# Recognizing a strand of an Asp23/Gls24 family protein

The target, an Asp23/Gls24 family protein from Pseudonocardiaceae: MTAGATPDDPGLLAEAIANEVLGHPAVVRLDGGAFGALATHLPGRKVAGVRVTELGEPVEIGVVLRLTGSLPAVTGDLRTRVRAIAGDVPVHVEVTDVDTGEVPSEVDGTAPGTPEQPGKRVG

The starting minibinder, 69 residues long: SSEEREREALRELREFLREQRRLIRENGASGIASLVVIPPNGKDPTIYRFKVASEEDAERLERILRKLL

Co-folded model of the target and the binder:
């Protein structure tokens, strides 16, 4: 059940992809692009930074990446992870910014915010 | 090679950023610096699309791209 489970619905697929991409250590955040067009629109909500129009069509992701030694290696790995969920489809990767990855200086006695839990289920 | 293609694309994007910096300096205009890298299979483009709102943005992005070259 865990291997090979692919969502049948573009919205569910987009949410699964978003969670996977956000889990990549080189990804700072998803990004819907300059005009927010890189998104999957659902009744009452949207998945920013992942665009799935129909199953079997190209998947588009928008990301802010950490500065690493090899952006092509990161984007290649992201495509591999997306395909594990979406199947053998083209994957368009839009990089909207690159962050230096410097350690934040905001750790002076204030409790860190609780990270938002990923939408992924643990079985 | 694909590494040479990526490196050339990043140089080109850096040149676009220099031009965008000049335009911001002269006119105060913000803009978008973008470039598409298409691999030989034609199926998996990488799009670099940076919003450049100030000379500082352009200088930061040029410095980042220099480190990648």
């Amino acid at each position: 059940m865990t291997a090979g489970a692919t969502p049948d619905d573009p919205g569910l697929l987009a949410e699964a992809i978003a969670n996977e991409v956000l889990g990549h250590p080189a990804v700072v955040r998803l990004d819907g692009g300059a005009f927010g067009a890189l998104a999957t629109h659902l009744p009452g909500r949207k998945v920013a930074g992942v665009r799935v129009t129909e199953l079997g069509e190209p998947v588009e992701i928008g990301v802010v990446l950490r500065l690493t030694g090899s952006l092509p290696a990161v984007t290649g790995d992201l495509r591999t992870r997306v395909r594990a969920i979406a199947g053998d489809v083209p994957v368009h990767v839009e990089v909207t910014d690159v962050d230096t990855g410097e350690v934040p200086s905001e750790v002076d006695g204030t409790a860190p915010g609780t990270p938002e839990q990923p939408g992924k289920r643990v079985g | 090679s694909s590494e040479e293609r990526e490196r050339e694309a990043l140089r080109e994007l850096r040149e676009f950023l220099r031009e965008q910096r000049r335009l911001i300096r002269e006119n105060g205009a913000s803009g978008i610096a973008s470039l598409v890298v298409i691999p030989p299979n034609g199926k998996d483009p990488t799009i670099y699309r940076f919003k450049v709102a100030s000379e500082e943005d352009a200088e930061r992005l040029e410095r980042i791209l220099r480190k990648l070259l």

The binder's second strand pairs with a target strand through backbone hydrogen bonds to V93 and V95. At one end, binder D44 meets the target's basic R79 and R83. At the other, binder R60 meets the target's acidic D97, and the second helix rests on target L67, L71 and V98.

All structures and binding effects here are computed estimates, untested by experiment. Each round mutates the parent sequence, the best design so far.

## The paired strand and adjoining helix

Round 1. After K51R/I64M/K67N/L68E, predicted affinity is on a par with the parent sequence, which is retained. The pose shifts: binder M64 reaches more of the target around V98, and E68 hydrogen-bonds to the backbone of target L71, but N67 lets go of target L67. Gains and losses may cancel.

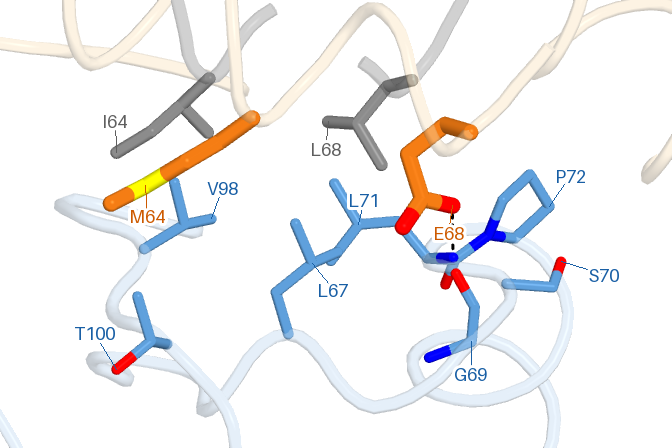
L68E and I64M beside target L67, L71 and V98, with old side chains in gray, new ones in orange and target residues in blue. Only one of the repeated predictions is pictured each time, with dashes for its possible hydrogen bonds; the text counts only contacts that most of the models share.

Round 2. The binder is changed by K43R/I47L/F50Q, and a severe impairment of binding is predicted. No reliable complex emerges. In the parent sequence, I47 lies against target E94 and F50 covers target V95, T96 and D97. Losing a strand-favoring branched residue or an aromatic ring could each contribute.

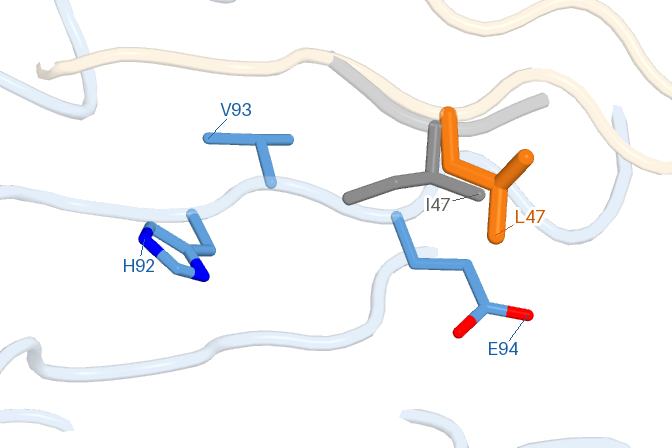
I47L beside target H92, V93 and E94.

Round 3. With K51R alone, the binder is expected to track the parent sequence closely. The lysine has no lasting partner, whereas arginine forms a salt bridge with target D31 and a hydrogen bond to the G33 backbone. Such contacts may only repay the cost of displacing water, and the mutation is not kept.

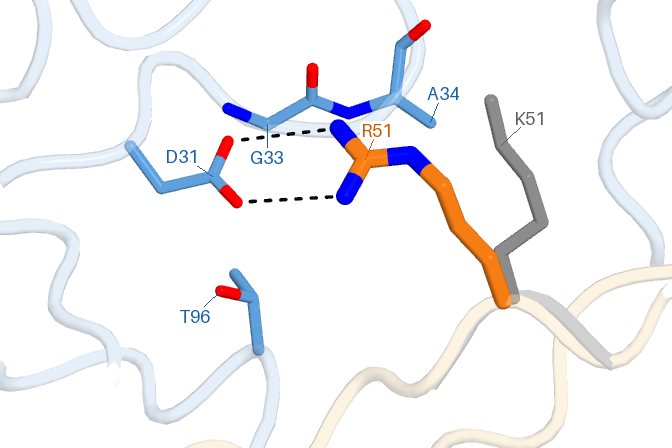
K51R near target D31 and G33, with the old binder laid onto the new pose.

Round 4. Carrying I47Y/Y48I/R49F/K51V, the binder is greatly impaired in predicted binding. Its placement becomes uncertain. The mutations rewrite the middle of the paired strand, and phenylalanine cannot reproduce R49's salt bridge to target E94, although no single cause is isolated.

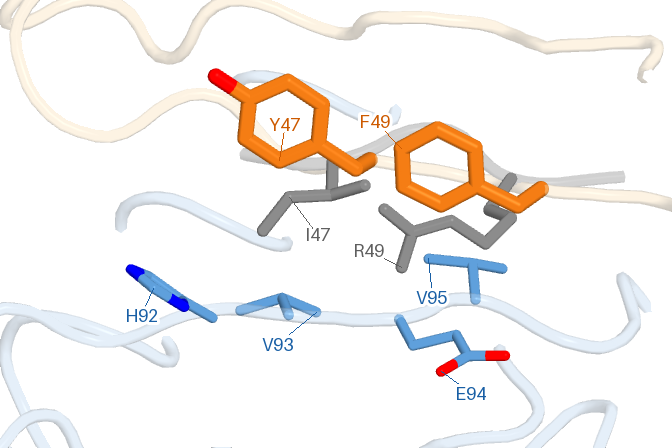
R49F and I47Y along target H92 to V95.

## The loop and the supporting fold

Round 5. Consider P39E/P45D/K51R, which is predicted to help binding and becomes the parent sequence. Replacing proline 45 frees a backbone NH, and D45 adds a backbone hydrogen bond to target H92. In the shifted pose, binder E39 grazes target R79, and binder D44 trades its backbone hydrogen bond to that arginine for a salt bridge. R51 reaches target D31, G33 and A34. Since K51R alone is neutral, one or both proline replacements probably matter.

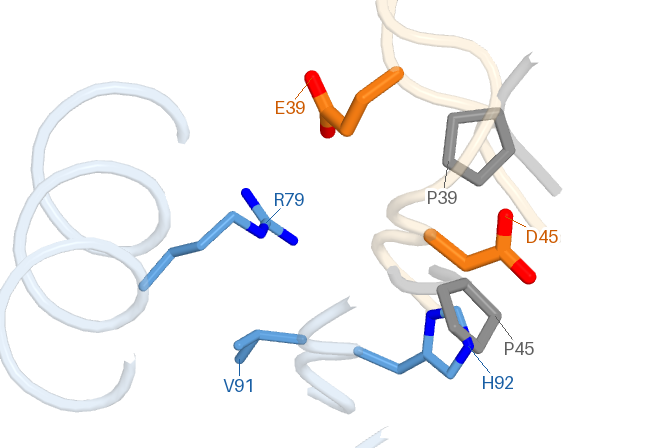
P45D and P39E near target R79, V91 and H92.

Round 6. After R21K/A29L/S34E/I38P, the binder shows a computed gain in affinity, and all four mutations are carried forward. Only K21 gains a steady contact, a salt bridge to target D97. As the pose moves, binder R14 meets target T100, while R60 leaves target D97 and V98 and E6 leaves target P72. This exchange does not clearly explain the gain.

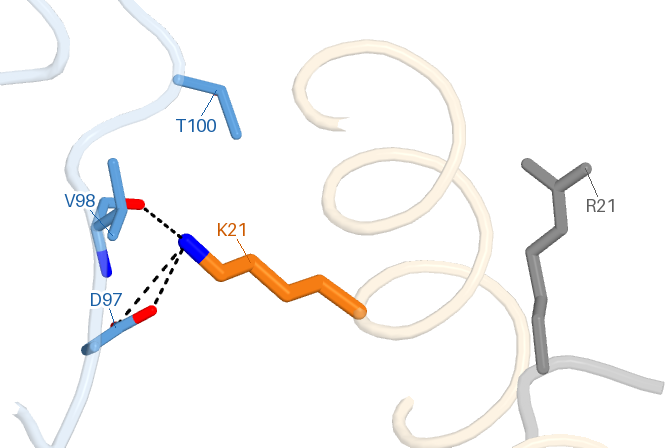
R21K near target D97, V98 and T100, with the old binder laid onto the new pose.

Round 7. The binder is changed by A33V. A predicted enhancement follows, giving a new parent sequence. Neither residue engages the target, yet the pose adjusts: binder E6 and R60 recover their former partners, while R14 and T46 stop packing against target T100 and T75, respectively. Valine favors strands and may steady the binder's first strand.

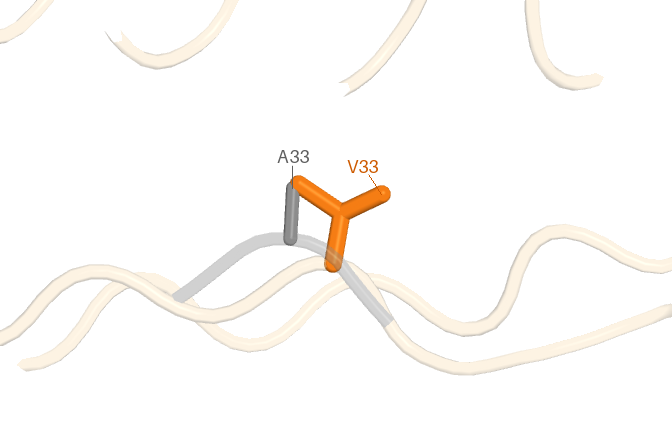
A33V, with no target residue close enough to be drawn.

## Side chains along the paired strand

Round 8. With K43Y/D45S/Y48L included, the binder is expected to fall far short of the parent sequence. Y43 extends from target P90 to D88 and V89, and S45 hydrogen-bonds to target H92. L48 keeps target V95 and reaches L71, which binder L68 no longer touches. The added contacts do not explain the loss, but removing the ring at 48 may disturb packing.

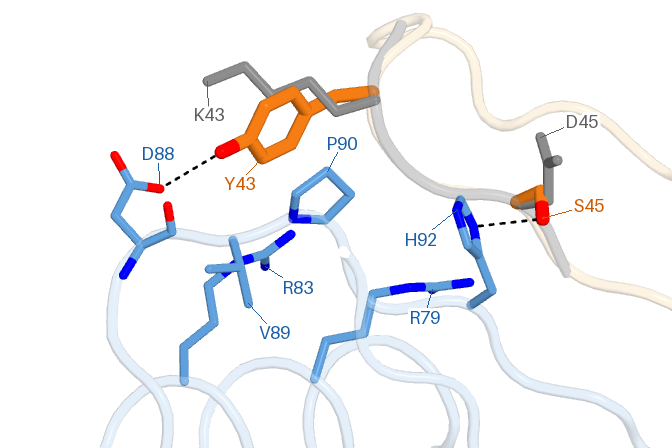
D45S and K43Y near target D88, P90 and H92.

Round 9. Carrying F50Y, the binder is sharply impaired in modeled binding. The ring stays against target T96 and D97 but leaves V95, and binder E39 loses its salt bridge to target R79. Only a hydroxyl is added, suggesting that this site has little tolerance for extra polarity or length.

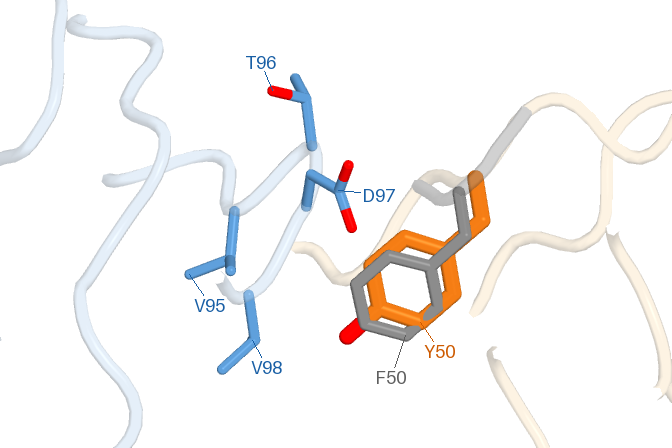
F50Y beside target V95, T96 and D97.

Round 10. Consider T46H, which is predicted to hurt binding. Threonine hydrogen-bonds to target R79, whereas histidine bonds to and rests against target T75. The new partner apparently does not make up for the old.

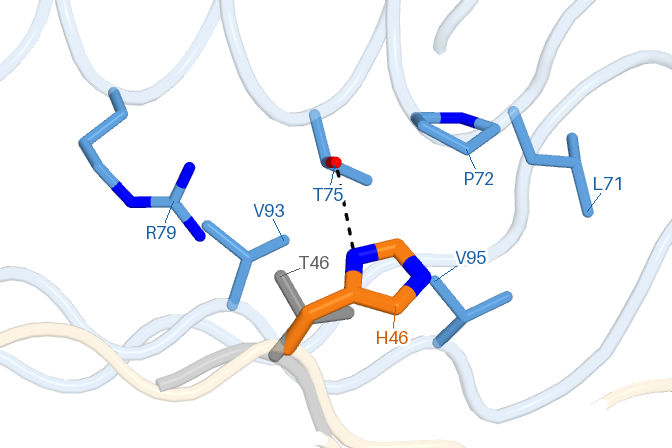
T46H near target T75 and R79.

Round 11. After D44I/D45S/T46E/R49N, the binder shows a large loss in predicted affinity. No dependable pose is found. The mutations remove the side chains that bond to target R79, R83 and E94, so lost charge complementarity is a plausible cause.

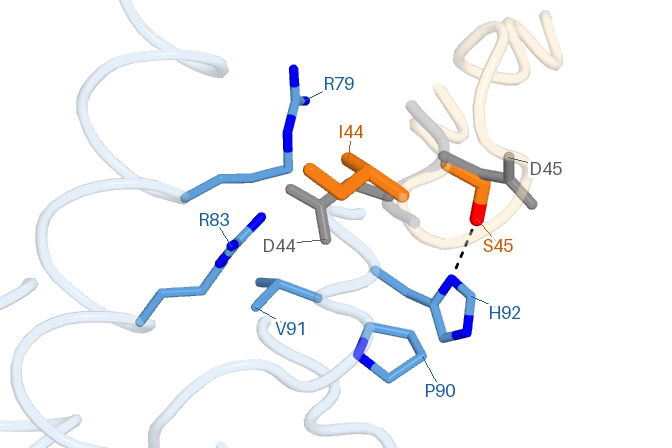
D45S and D44I near target R79, R83 and H92.

Round 12. The binder is changed by E6W/N41S/Y48W/R49T, and computed binding is heavily impaired. W6 still meets target P72, while S41 loses a marginal contact with target R83. T49 preserves strand pairing but replaces the salt bridge to target E94 with a hydrogen bond. W48 spreads over target L71, V95 and V98, perhaps crowding binder F50, which leaves target V95 and T96.

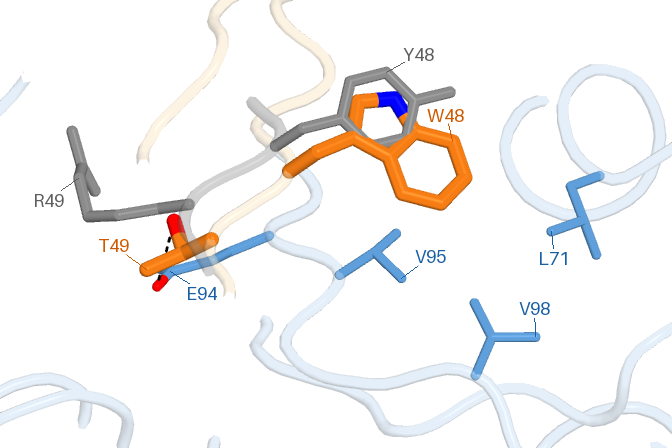
R49T and Y48W near target L71, E94, V95 and V98.

## The target's arginines and the neighboring strand

Round 13. With E6D/D45E/T46I included, the binder is expected to underperform the parent sequence. D6 and E45 preserve the old contacts. I46 leans on target T75 but has no hydroxyl for R79, and binder D44 stops packing against target V91. As with T46H, the missing hydrogen bond is a likely contributor.

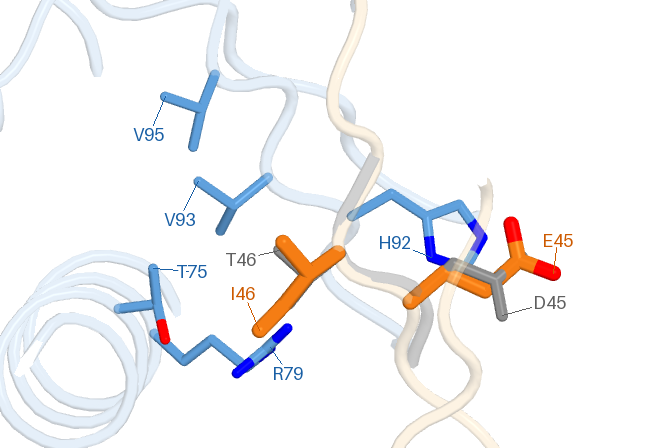
D45E and T46I near target T75, R79 and H92.

Round 14. Carrying K43W/D45Y/I64L, the binder is impaired in predicted binding. W43 broadens its contact from target P90 to D88 and V89, and Y45 keeps the backbone bonds. However, binder L64, K67 and D44 lose packing against target T100, L67 and V91, respectively, which may outweigh the added aromatic surface.

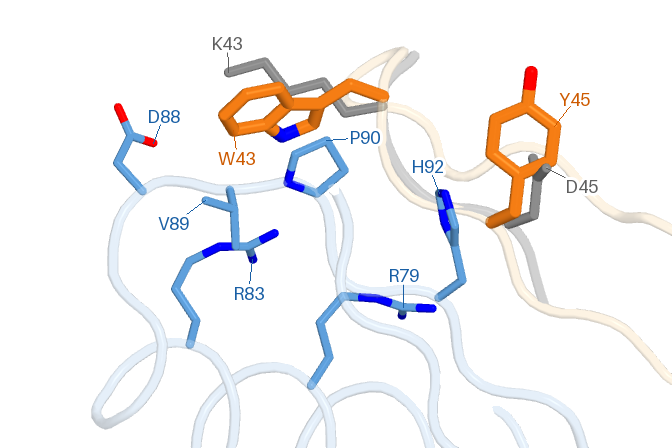
D45Y and K43W near target D88, P90 and H92.

Round 15. Consider E39G/D44H/R60K, which is predicted to hurt binding badly. G39 makes no steady contact and H44 merely rests against target R79, so the salt bridges to target R79 and R83 vanish. K60 still pairs with target D97 but misses the V98 backbone. Leaving the target's arginines without acidic partners probably accounts for much of the loss.

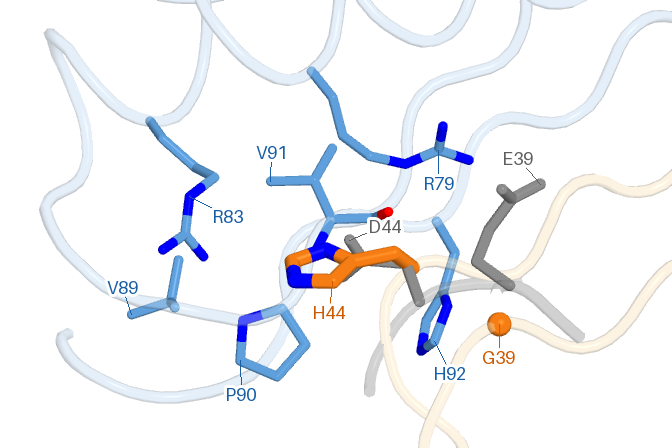
D44H and E39G near target R79, R83 and V91.

Round 16. After D45R, computed affinity roughly matches that of the parent sequence, which stays in place. Despite the reversed charge, the backbone bonds to target R79, H92 and V93 persist, as does packing against H92. This position appears to work mainly through its backbone.

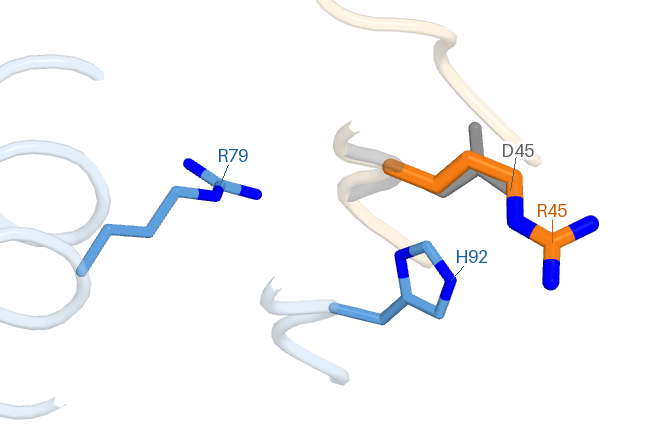
D45R beside target R79 and H92.

Round 17. The binder is changed by E34S/D45P/R51K, restoring three starting residues, and a predicted impairment follows. Binder position 34 still has no partner, and 51 loses only a faint touch on target T96. P45 forfeits the backbone bond to target H92, while binder E39 and D44 lose their salt bridges to target R79. This mirrors round 5 and suggests that proline holds the loop unfavorably.

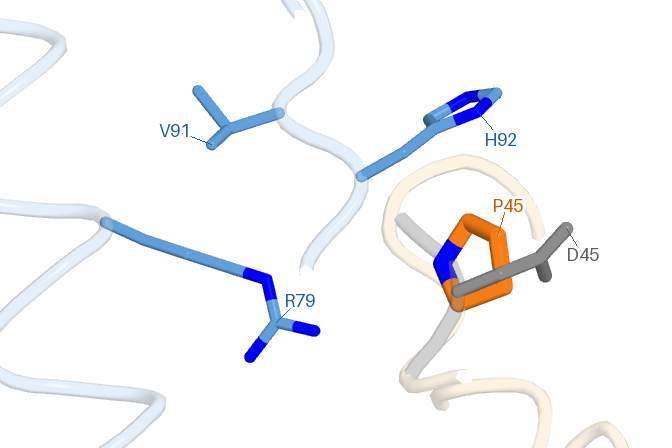
D45P near target R79, V91 and H92.

Round 18. With I32V/K43H/I47V/L61I included, the binder is expected to trail the parent sequence by a wide margin. V47 retains strand pairing and contact with target E94. H43 loosens from target P90, while binder V32 and I61 shed only glancing contacts. These small differences do not explain so large a drop.

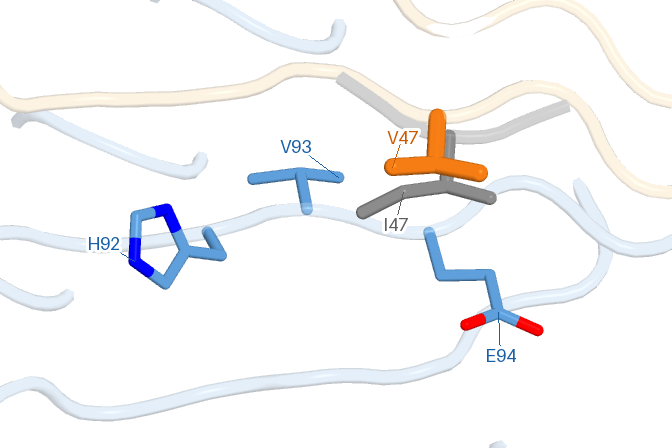
I47V beside target H92, V93 and E94.

Round 19. Carrying D44R/Y48R/F50T, the binder is severely impaired in predicted binding. It cannot be placed with confidence. A positive charge replaces the acid facing target R79 and R83, and both rings covering target V95 disappear, so repulsion and lost nonpolar packing are plausible causes.

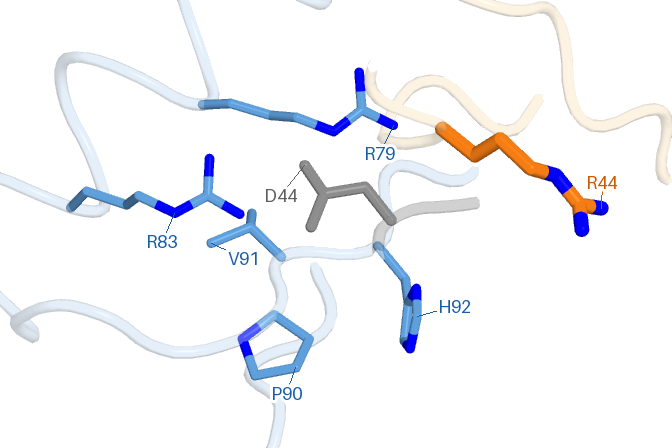
D44R near target R79 and R83, with the variant laid onto the earlier design's pose.

## The interface as a whole

The best design is the round 7 sequence, carrying R21K/A29L/A33V/S34E/I38P/P39E/P45D/K51R. It is predicted to bind far better than the start, with a confidently modeled interface.

Its sequence: SSEEREREALRELREFLREQKRLIRENGLSGIVELVVPEPNGKDDTIYRFRVASEEDAERLERILRKLL

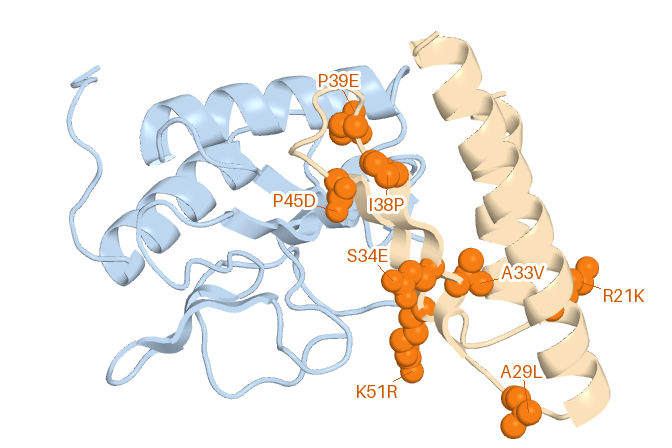
The final complex, with the target in pale blue, the binder in pale orange and side chains that differ from the start as orange spheres.

The predictions favor a binder whose positions 45, 47 and 49 pair through the backbone with target V93 and V95. Position 45 accepts aspartate or arginine, but proline appears best avoided. Target R79 and R83 call for acids, supplied by binder E39 and D44, with T46 offering a hydroxyl to R79. Target E94 and D97 are matched by binder R49 and R60.

For packing, the predictions favor phenylalanine over tyrosine at binder position 50. On the less direct evidence of combined mutations, they also favor keeping I47 and Y48 on the strand and a nonpolar residue at 64 against target L67 and V98. Away from the interface, valine is preferred to alanine at binder position 33. They disfavor removing the loop's acids, replacing T46, or altering the rings over target V95, even when the replacement makes new contacts.